The starting design is a nanobody set against an EthD family reductase from Bacillaceae.

Target: MNMATITFCYKTDVPFNEEYYRDKHLAWCNEVLKPLGMQRYEVKKFYQALDGSKPPYQVTTTLYFESSEALQAVLASEASQEGLKDVVNFYEGFPDMFVGEVVYQ

Starting design: QVQLQESGGGLVQAGGSLRLSCVASGRIFDDDAMVWFRQAPGKERKFVAAIVDHVSKTAESVKGRFTISRDNAKNTVHLQMNSLKPEDTAVYYCHSINFQVLAGYWGKGTQVTVSS

Co-folded model of the target and the binder:
């Protein structure tokens, strides 16, 4: 079974409240989503693109779930809607979101 | 399957108002989020407003001037645009996200042109 993922991508040059994100949003995600089958999450910050342009995203967060079924259950839950509503508190945009799976490690 | 169609764009003088509508067809489940984006000539597509359930957010550049609303009974999202400025000139796109089918959809856009 491959782990299922969802990745949230936050665009460069859009105001992003990192303190709120770290201390409130991610704390909430960890507390609420782990009991629902989230195995871990990973947050990356991007400083530059190697072609000399700005990176398209300043921050990405990937959530890892034990299965596609676990991810689907979380996405269908009230927890996912509460997470989307909370975006207004840290990001002056709306994230790009990608559903995927881990196929190589 | 899901098709989004924007309407309500047009030519308006600065200070005027427009109301955009986005109608979804072919939808089986309620959308989890509905979002308006805009794209000015030669620019990247930019966030304008989003609504998730009853919670809404607008971009700072349009705060106090634009209001997003949703009529779930008619599968319609509106963008009320007041106090329009020439810098609001763009193609406005409707975007929906539905976690039940793990899909997002884009409309074809509606042109808004604000003359000085």
């Amino acid at each position: 079974m491959n782990m299922a993922t969802i990745t949230f991508c936050y665009k460069t040059d859009v105001p992003f409240n990192e303190e709120y994100y770290r201390d409130k949003h991610l704390a909430w995600c960890n507390e609420v989503l782990k009991p629902l089958g989230m195995q871990r999450y990973e947050v990356k910050k991007f400083y530059q693109a190697l072609d000399g342009s700005k990176p398209p995203y300043q921050v990405t967060t990937t959530l890892y779930f034990e299965s596609s079924e676990a991810l689907q259950a979380v996405l269908a839950s009230e927890a996912s809607q509460e997470g989307l509503k909370d975006v207004v508190n840290f990001y002056e945009g709306f994230p790009d979101m990608f559903v995927g799976e881990v196929v190589y490690q | 399957q899901v098709q989004l169609q924007e309407s309500g764009g047009g030519l308006v003088q600065a200070g005027g108002s427009l109301r955009l509508s986005c109608v979804a067809s072919g939808r089986i489940f309620d959308d989890d989020a509905m979002v308006w984006f805009r794209q000015a000539p030669g620019k990247e597509r930019k966030f304008v407003a989003a609504i998730v359930d009853h919670v809404s957010k607008t971009a700072e550049s349009v705060k106090g001037r634009f209001t997003i609303s949703r009529d779930n009974a008619k599968n319609t999202v509106h963008l009320q645009m007041n106090s329009l400025k020439p810098e609001d000139t763009a193609v406005y796109y409707c975007h929906s996200i539905n976690f039940q089918v793990l899909a997002g959809y884009w409309g074809k856009g509606t042109q808004v042109t604000v003359s000085s």

Residues are numbered sequentially along each chain, not by an antibody scheme. All structures and outcomes here come from a structure prediction model, and real binding may differ.

The binder's A33, V35, F47, A50 and I97 gather around F94, in a target loop. In CDR2, V52, D53 and V55 lie against a target helix carrying L84, K85 and V88, while K57 forms a salt bridge with the target's E92. From CDR3, F99 rests on the target's L75, S80, L84 and M97, and L102 on its Q72 and V99. This design is the first incumbent, the best so far, on which new mutations are made.

## Design 1: F99→Y

F99→Y gives a far poorer predicted binder. The model cannot place it reliably, so its contacts are unknown. The original ring sits in a mostly nonpolar patch of the target, where an added hydroxyl may lack room or a hydrogen-bond partner.

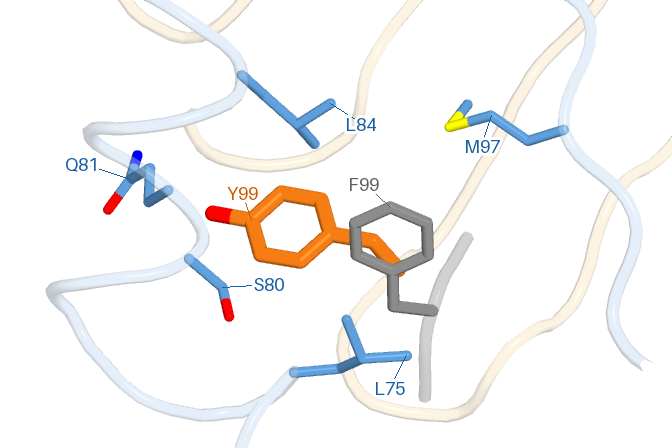
F99→Y beside the target's L75, S80, Q81, L84 and M97, with the old side chain gray, the new one orange and target residues blue. In every panel, a dashed line is a polar contact in that particular model; a bond that most other predictions lack is treated as absent in the text.

## Design 2: D32→G, K57→R, F99→W

With D32→G, K57→R and F99→W together, predicted binding is much weaker, and the pose is uncertain. D32 only grazes the target's Q81, whereas K57 and F99 are well engaged. Tryptophan could crowd the patch around the target's L75, but no single mutation can be blamed.

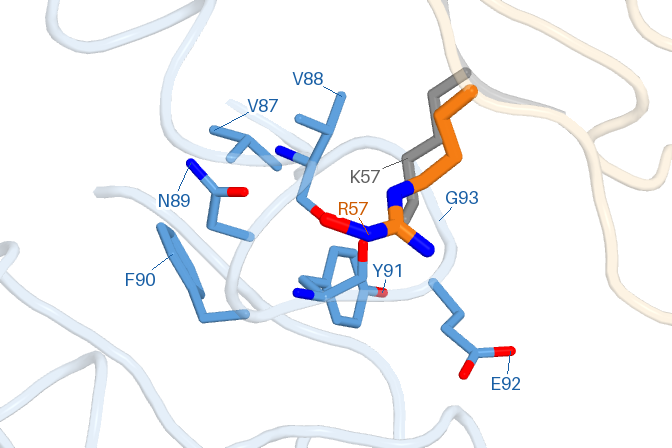
K57→R next to the target's stretch from V87 to G93.

## Design 3: I97→T

I97→T ranks worse and leaves no dependable pose. The CDR3 isoleucine lies against the target's F94 and M97. Threonine, smaller and polar, probably covers these greasy side chains less well.

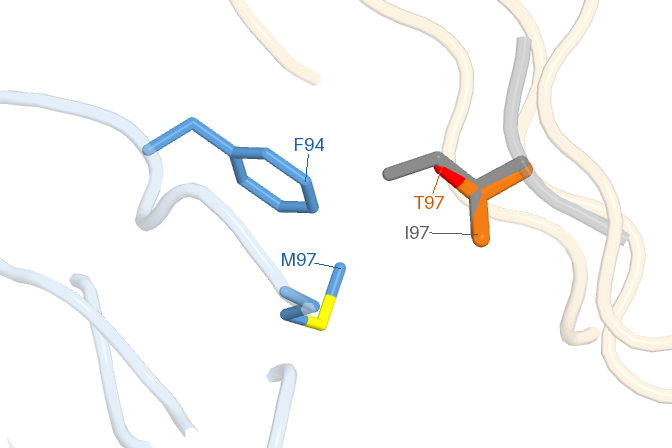
I97→T with the target's F94 and M97.

## Design 4: V52→N, I97→V, L102→E

The combination of V52→N, I97→V and L102→E is predicted to bind much more weakly, with no trustworthy placement. Each original residue supplies nonpolar packing, V52 against the target's L84 and K85. Added polarity or lost bulk could hurt at any of these sites.

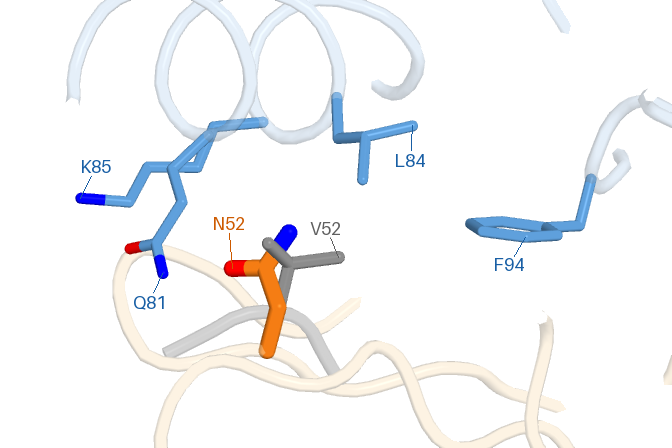
V52→N, laid onto the incumbent's pose, near the target's Q81, L84, K85 and F94.

## Design 5: A33→L, A50→Y, L102→M

A33→L, A50→Y and L102→M together rank far worse, and the model settles on no clear pose. Both alanines touch the target's F94, so larger residues may fill the space its ring needs. The effect of methionine at 102 cannot be separated from theirs.

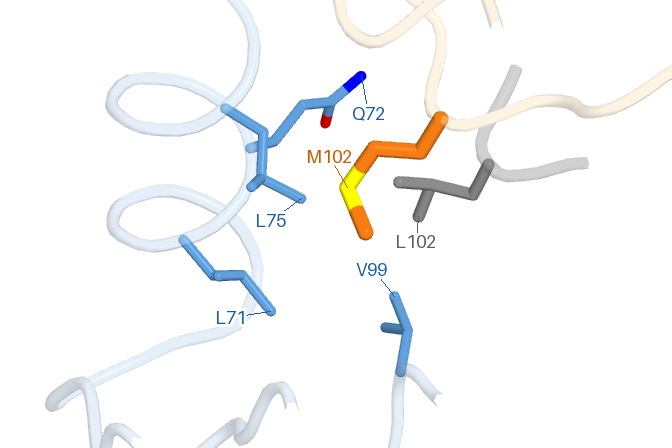
L102→M among the target's L71, Q72, L75 and V99.

## Design 6: T58→Y

Predicted binding is far weaker with T58→Y, and the docking becomes unreliable. This CDR2 threonine merely brushes the target's E92, so the contacts do not explain the loss.

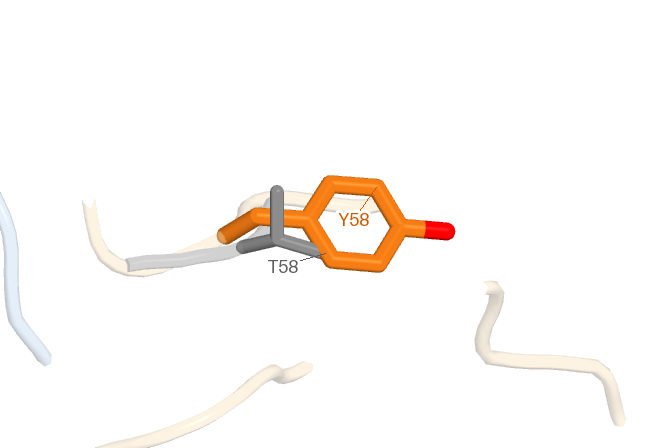
T58→Y, laid onto the incumbent's pose, with no target residue close enough to draw.

## Design 7: V52→D

V52→D makes a much poorer predicted binder, without a credible pose. The target's K85 might seem a partner for aspartate, but the valine also lies against its L84. Burying a charge there probably costs more than any pairing repays.

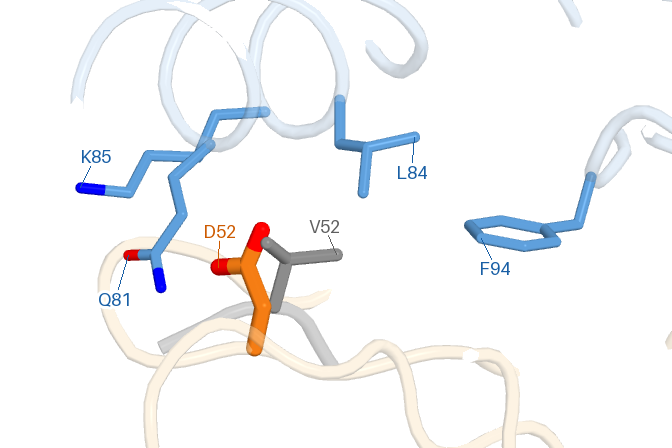
V52→D, laid onto the incumbent's pose, near the target's Q81, L84, K85 and F94.

## Design 8: H54→D, F99→L, Q100→A

Carrying H54→D, F99→L and Q100→A, this design is predicted to bind more tightly and becomes the incumbent. In CDR2, H54 has no lasting contact, but D54 forms a salt bridge with the target's K85. L99 keeps contact with the target's L75, though it covers less than phenylalanine. A100 settles against the target's A76, which glutamine only skims. The salt bridge is a plausible contributor, but the credit belongs to the set.

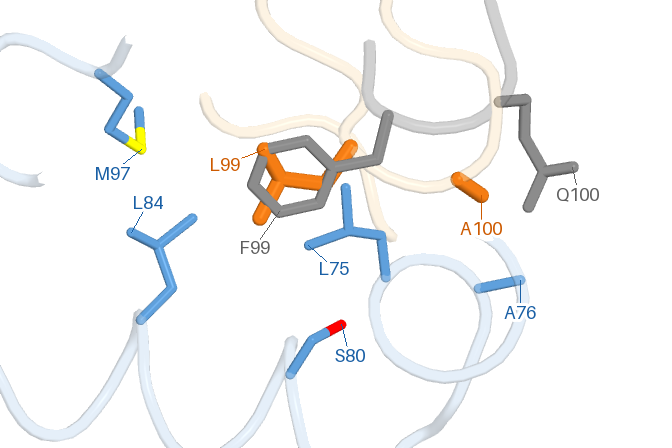
F99→L and Q100→A with the target's L75, A76, S80, L84 and M97.

## Design 9: D31→R

D31→R ranks far better and takes over as incumbent. The CDR1 aspartate offers only a backbone hydrogen bond to the target's Q81. Arginine keeps it, lies along Q81 and reaches the target's E78 with a salt bridge, so the gain probably reflects both length and complementary charge. Elsewhere, the binder's D53 gains a hydrogen bond to Q81, while K57 loses its salt bridge to the target's E92.

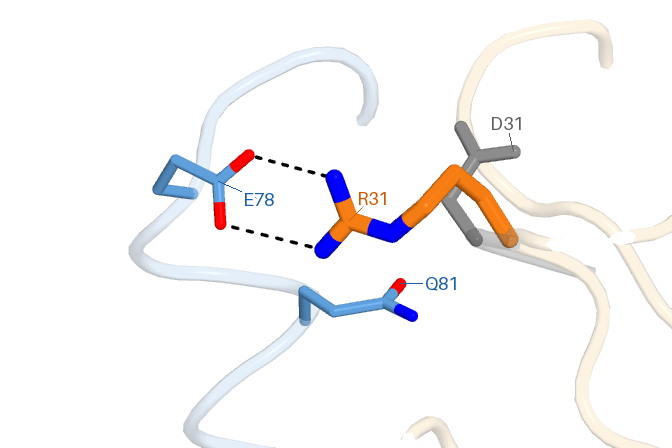
D31→R with the target's E78 and Q81.

## Design 10: V35→T

V35→T leaves predicted binding about the same, so valine stays. The similarly shaped threonine hardly reaches the target's F94, and the binder's F47 also loses touch with that ring, but A50 gains contact. The shifts may cancel out.

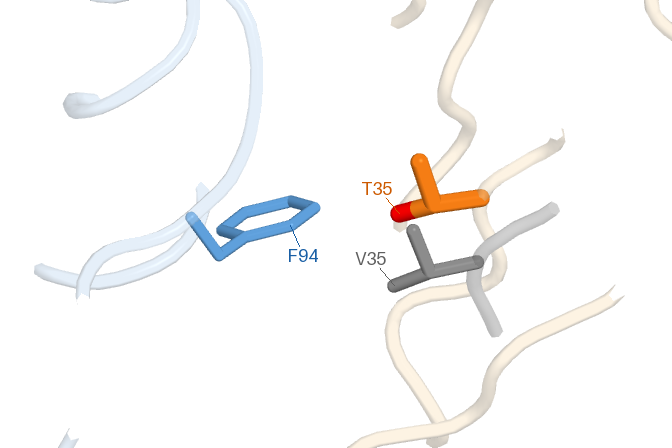
V35→T beside the target's F94.

## Design 11: F29→I, R31→K, S56→T

With F29→I, R31→K and S56→T, the design is a poorer predicted binder. Position 29 stays off the interface, and 56 still only grazes the target's V88. Lysine keeps the positive charge at 31, yet loses the salt bridge to the target's E78 and most of the hold on Q81. That makes it the likeliest cause, though it is not tested alone.

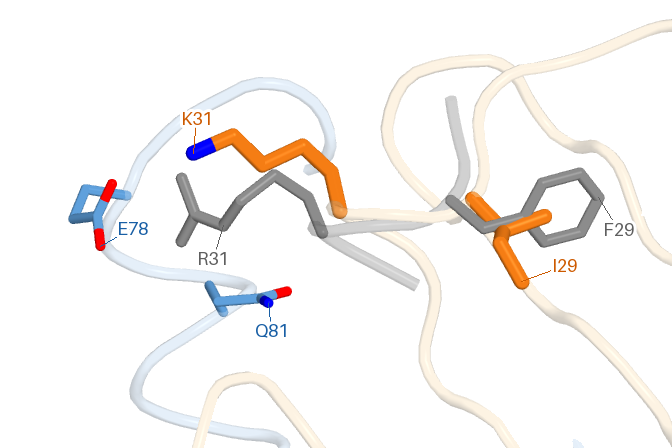
R31→K and F29→I with the target's E78 and Q81.

## Design 12: L99→M

L99→M ranks about level with the incumbent, which keeps its leucine. L99 now touches the target's L75 and L84, and methionine adds S80 and M97. The patch seems to accept either flexible, nonpolar side chain without rewarding the extra reach.

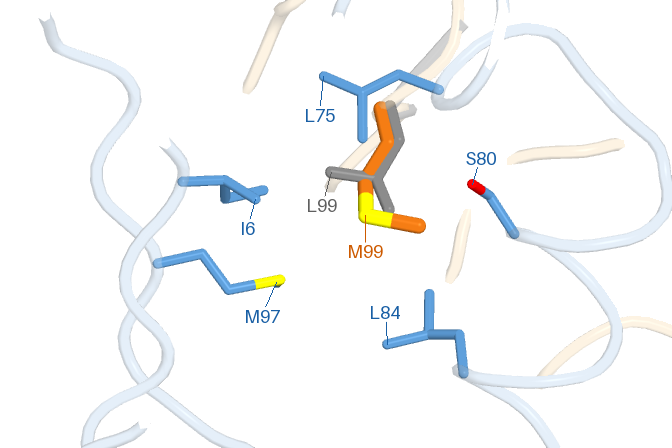
L99→M among the target's I6, L75, S80, L84 and M97.

## Design 13: K57→R

Predicted binding is essentially unchanged by K57→R, and it is not kept. Like lysine, arginine lies against the target's V88 and E92, and it adds contact with Y91 and a hydrogen bond to the V88 backbone. Neither forms a salt bridge here, suggesting that the charge does little.

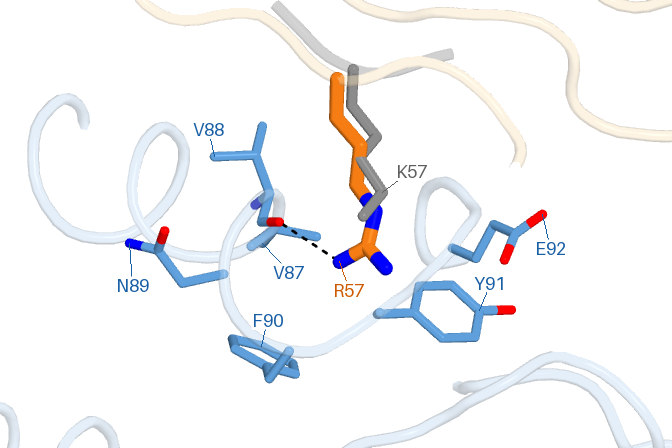
K57→R alongside the target's V87 to E92.

## Design 14: R31→L

R31→L is predicted to bind more weakly. The backbone hydrogen bond to the target's Q81 survives, but the packing on Q81 and the salt bridge to E78 go. The binder's D53 also lets go of Q81, as in design 11, so arginine may help organize its neighbors.

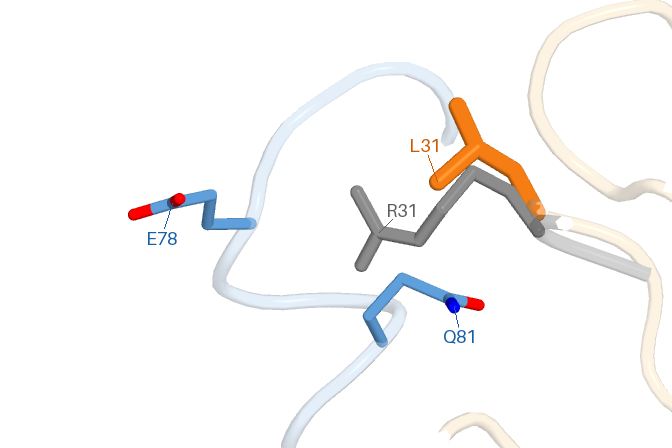
R31→L with the target's E78 and Q81.

## Design 15: K57→Q

K57→Q yields a better predicted binder and the new incumbent. Glutamine stays on the target's V88, gives up contact with E92 and hydrogen-bonds to the backbone of Y91. A neutral amide may suit this loop edge better than an unpaired charge. The binder's V52 also gains contact with the target's Q81.

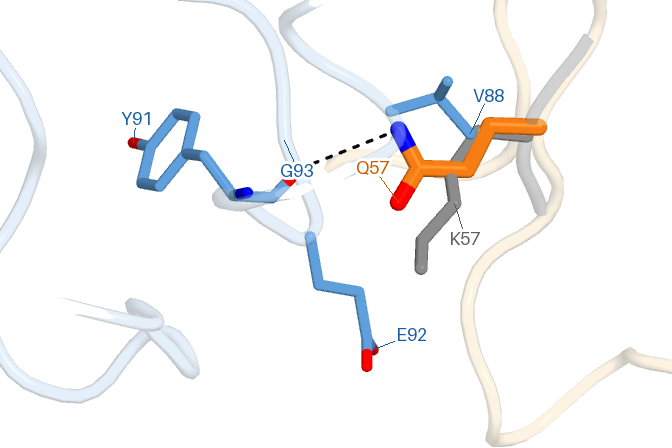
K57→Q with the target's V88, Y91, E92 and G93.

## Design 16: A33→V

With A33→V, predicted binding is far weaker. Valine still touches the target's F94, but the binder's V35 loses that ring, and R31 no longer packs on the target's Q81. The branched side chain probably nudges a snug interface out of register.

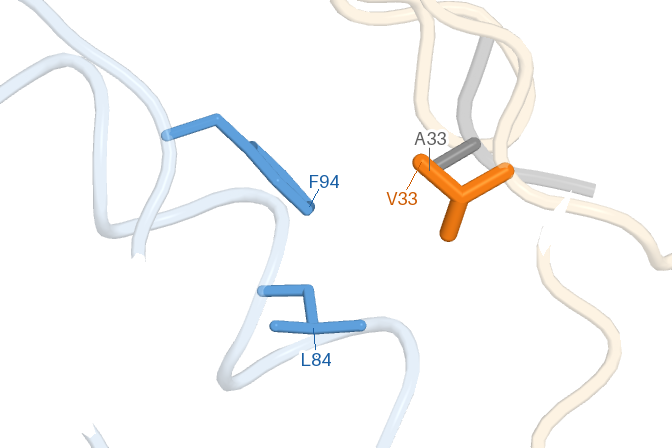
A33→V near the target's L84 and F94.

## Design 17: V35→H

V35→H ranks worse than the incumbent. Histidine meets the target's F94, but the binder's A33 loses it, and V52 comes away from the target's Q81. Since threonine is tolerated here, bulk seems a likelier problem than polarity.

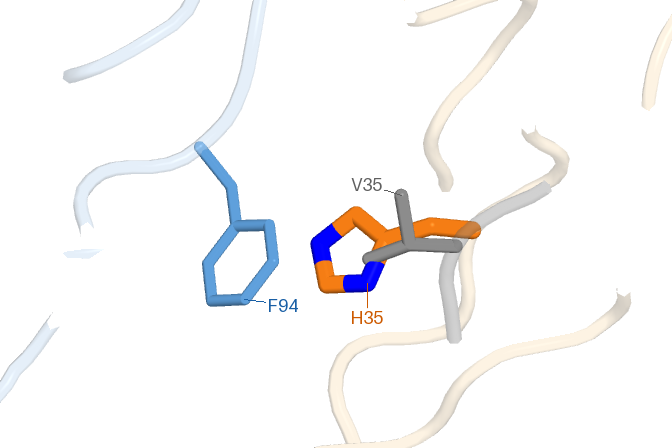
V35→H beside the target's F94.

## What the predictions favor

Design 15 is the best overall. It carries D31→R, H54→D, K57→Q, F99→L and Q100→A, ranks far better than the start and has a confidently modelled interface.

Final design: QVQLQESGGGLVQAGGSLRLSCVASGRIFDRDAMVWFRQAPGKERKFVAAIVDDVSQTAESVKGRFTISRDNAKNTVHLQMNSLKPEDTAVYYCHSINLAVLAGYWGKGTQVTVSS

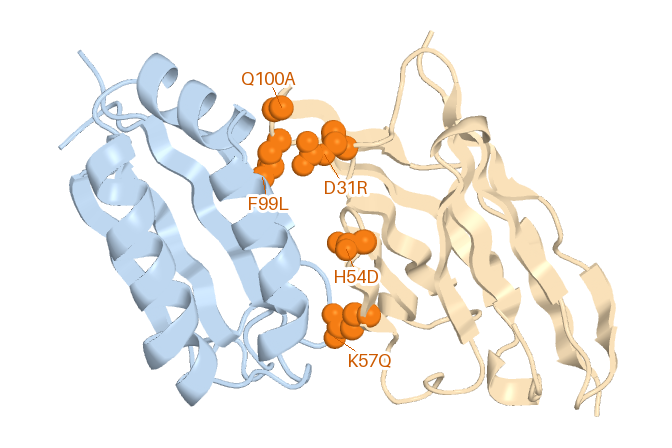
The whole final complex, with the target pale blue, the binder pale orange and side chains that differ from the start as orange spheres.

The predictions favor a close-fitting, nonpolar cradle for the target's F94: alanine at binder position 33, valine or threonine at 35, F47 alongside and isoleucine at 97. Along the target's helices, they favor arginine at 31 for E78 and Q81, valine at 52 and 55 against L84, K85 and V88, and aspartates at 53 and 54 for K85. Leucine or methionine at 99 suits the target's L75 and L84, and glutamine at 57 suits its Y91 backbone. D54, L99 and A100 show their advantage only as a group.

The changes to avoid are added bulk at 33 or 35, a negative charge at 52, threonine at 97, tyrosine at 58 or 99, and loss of the arginine at 31.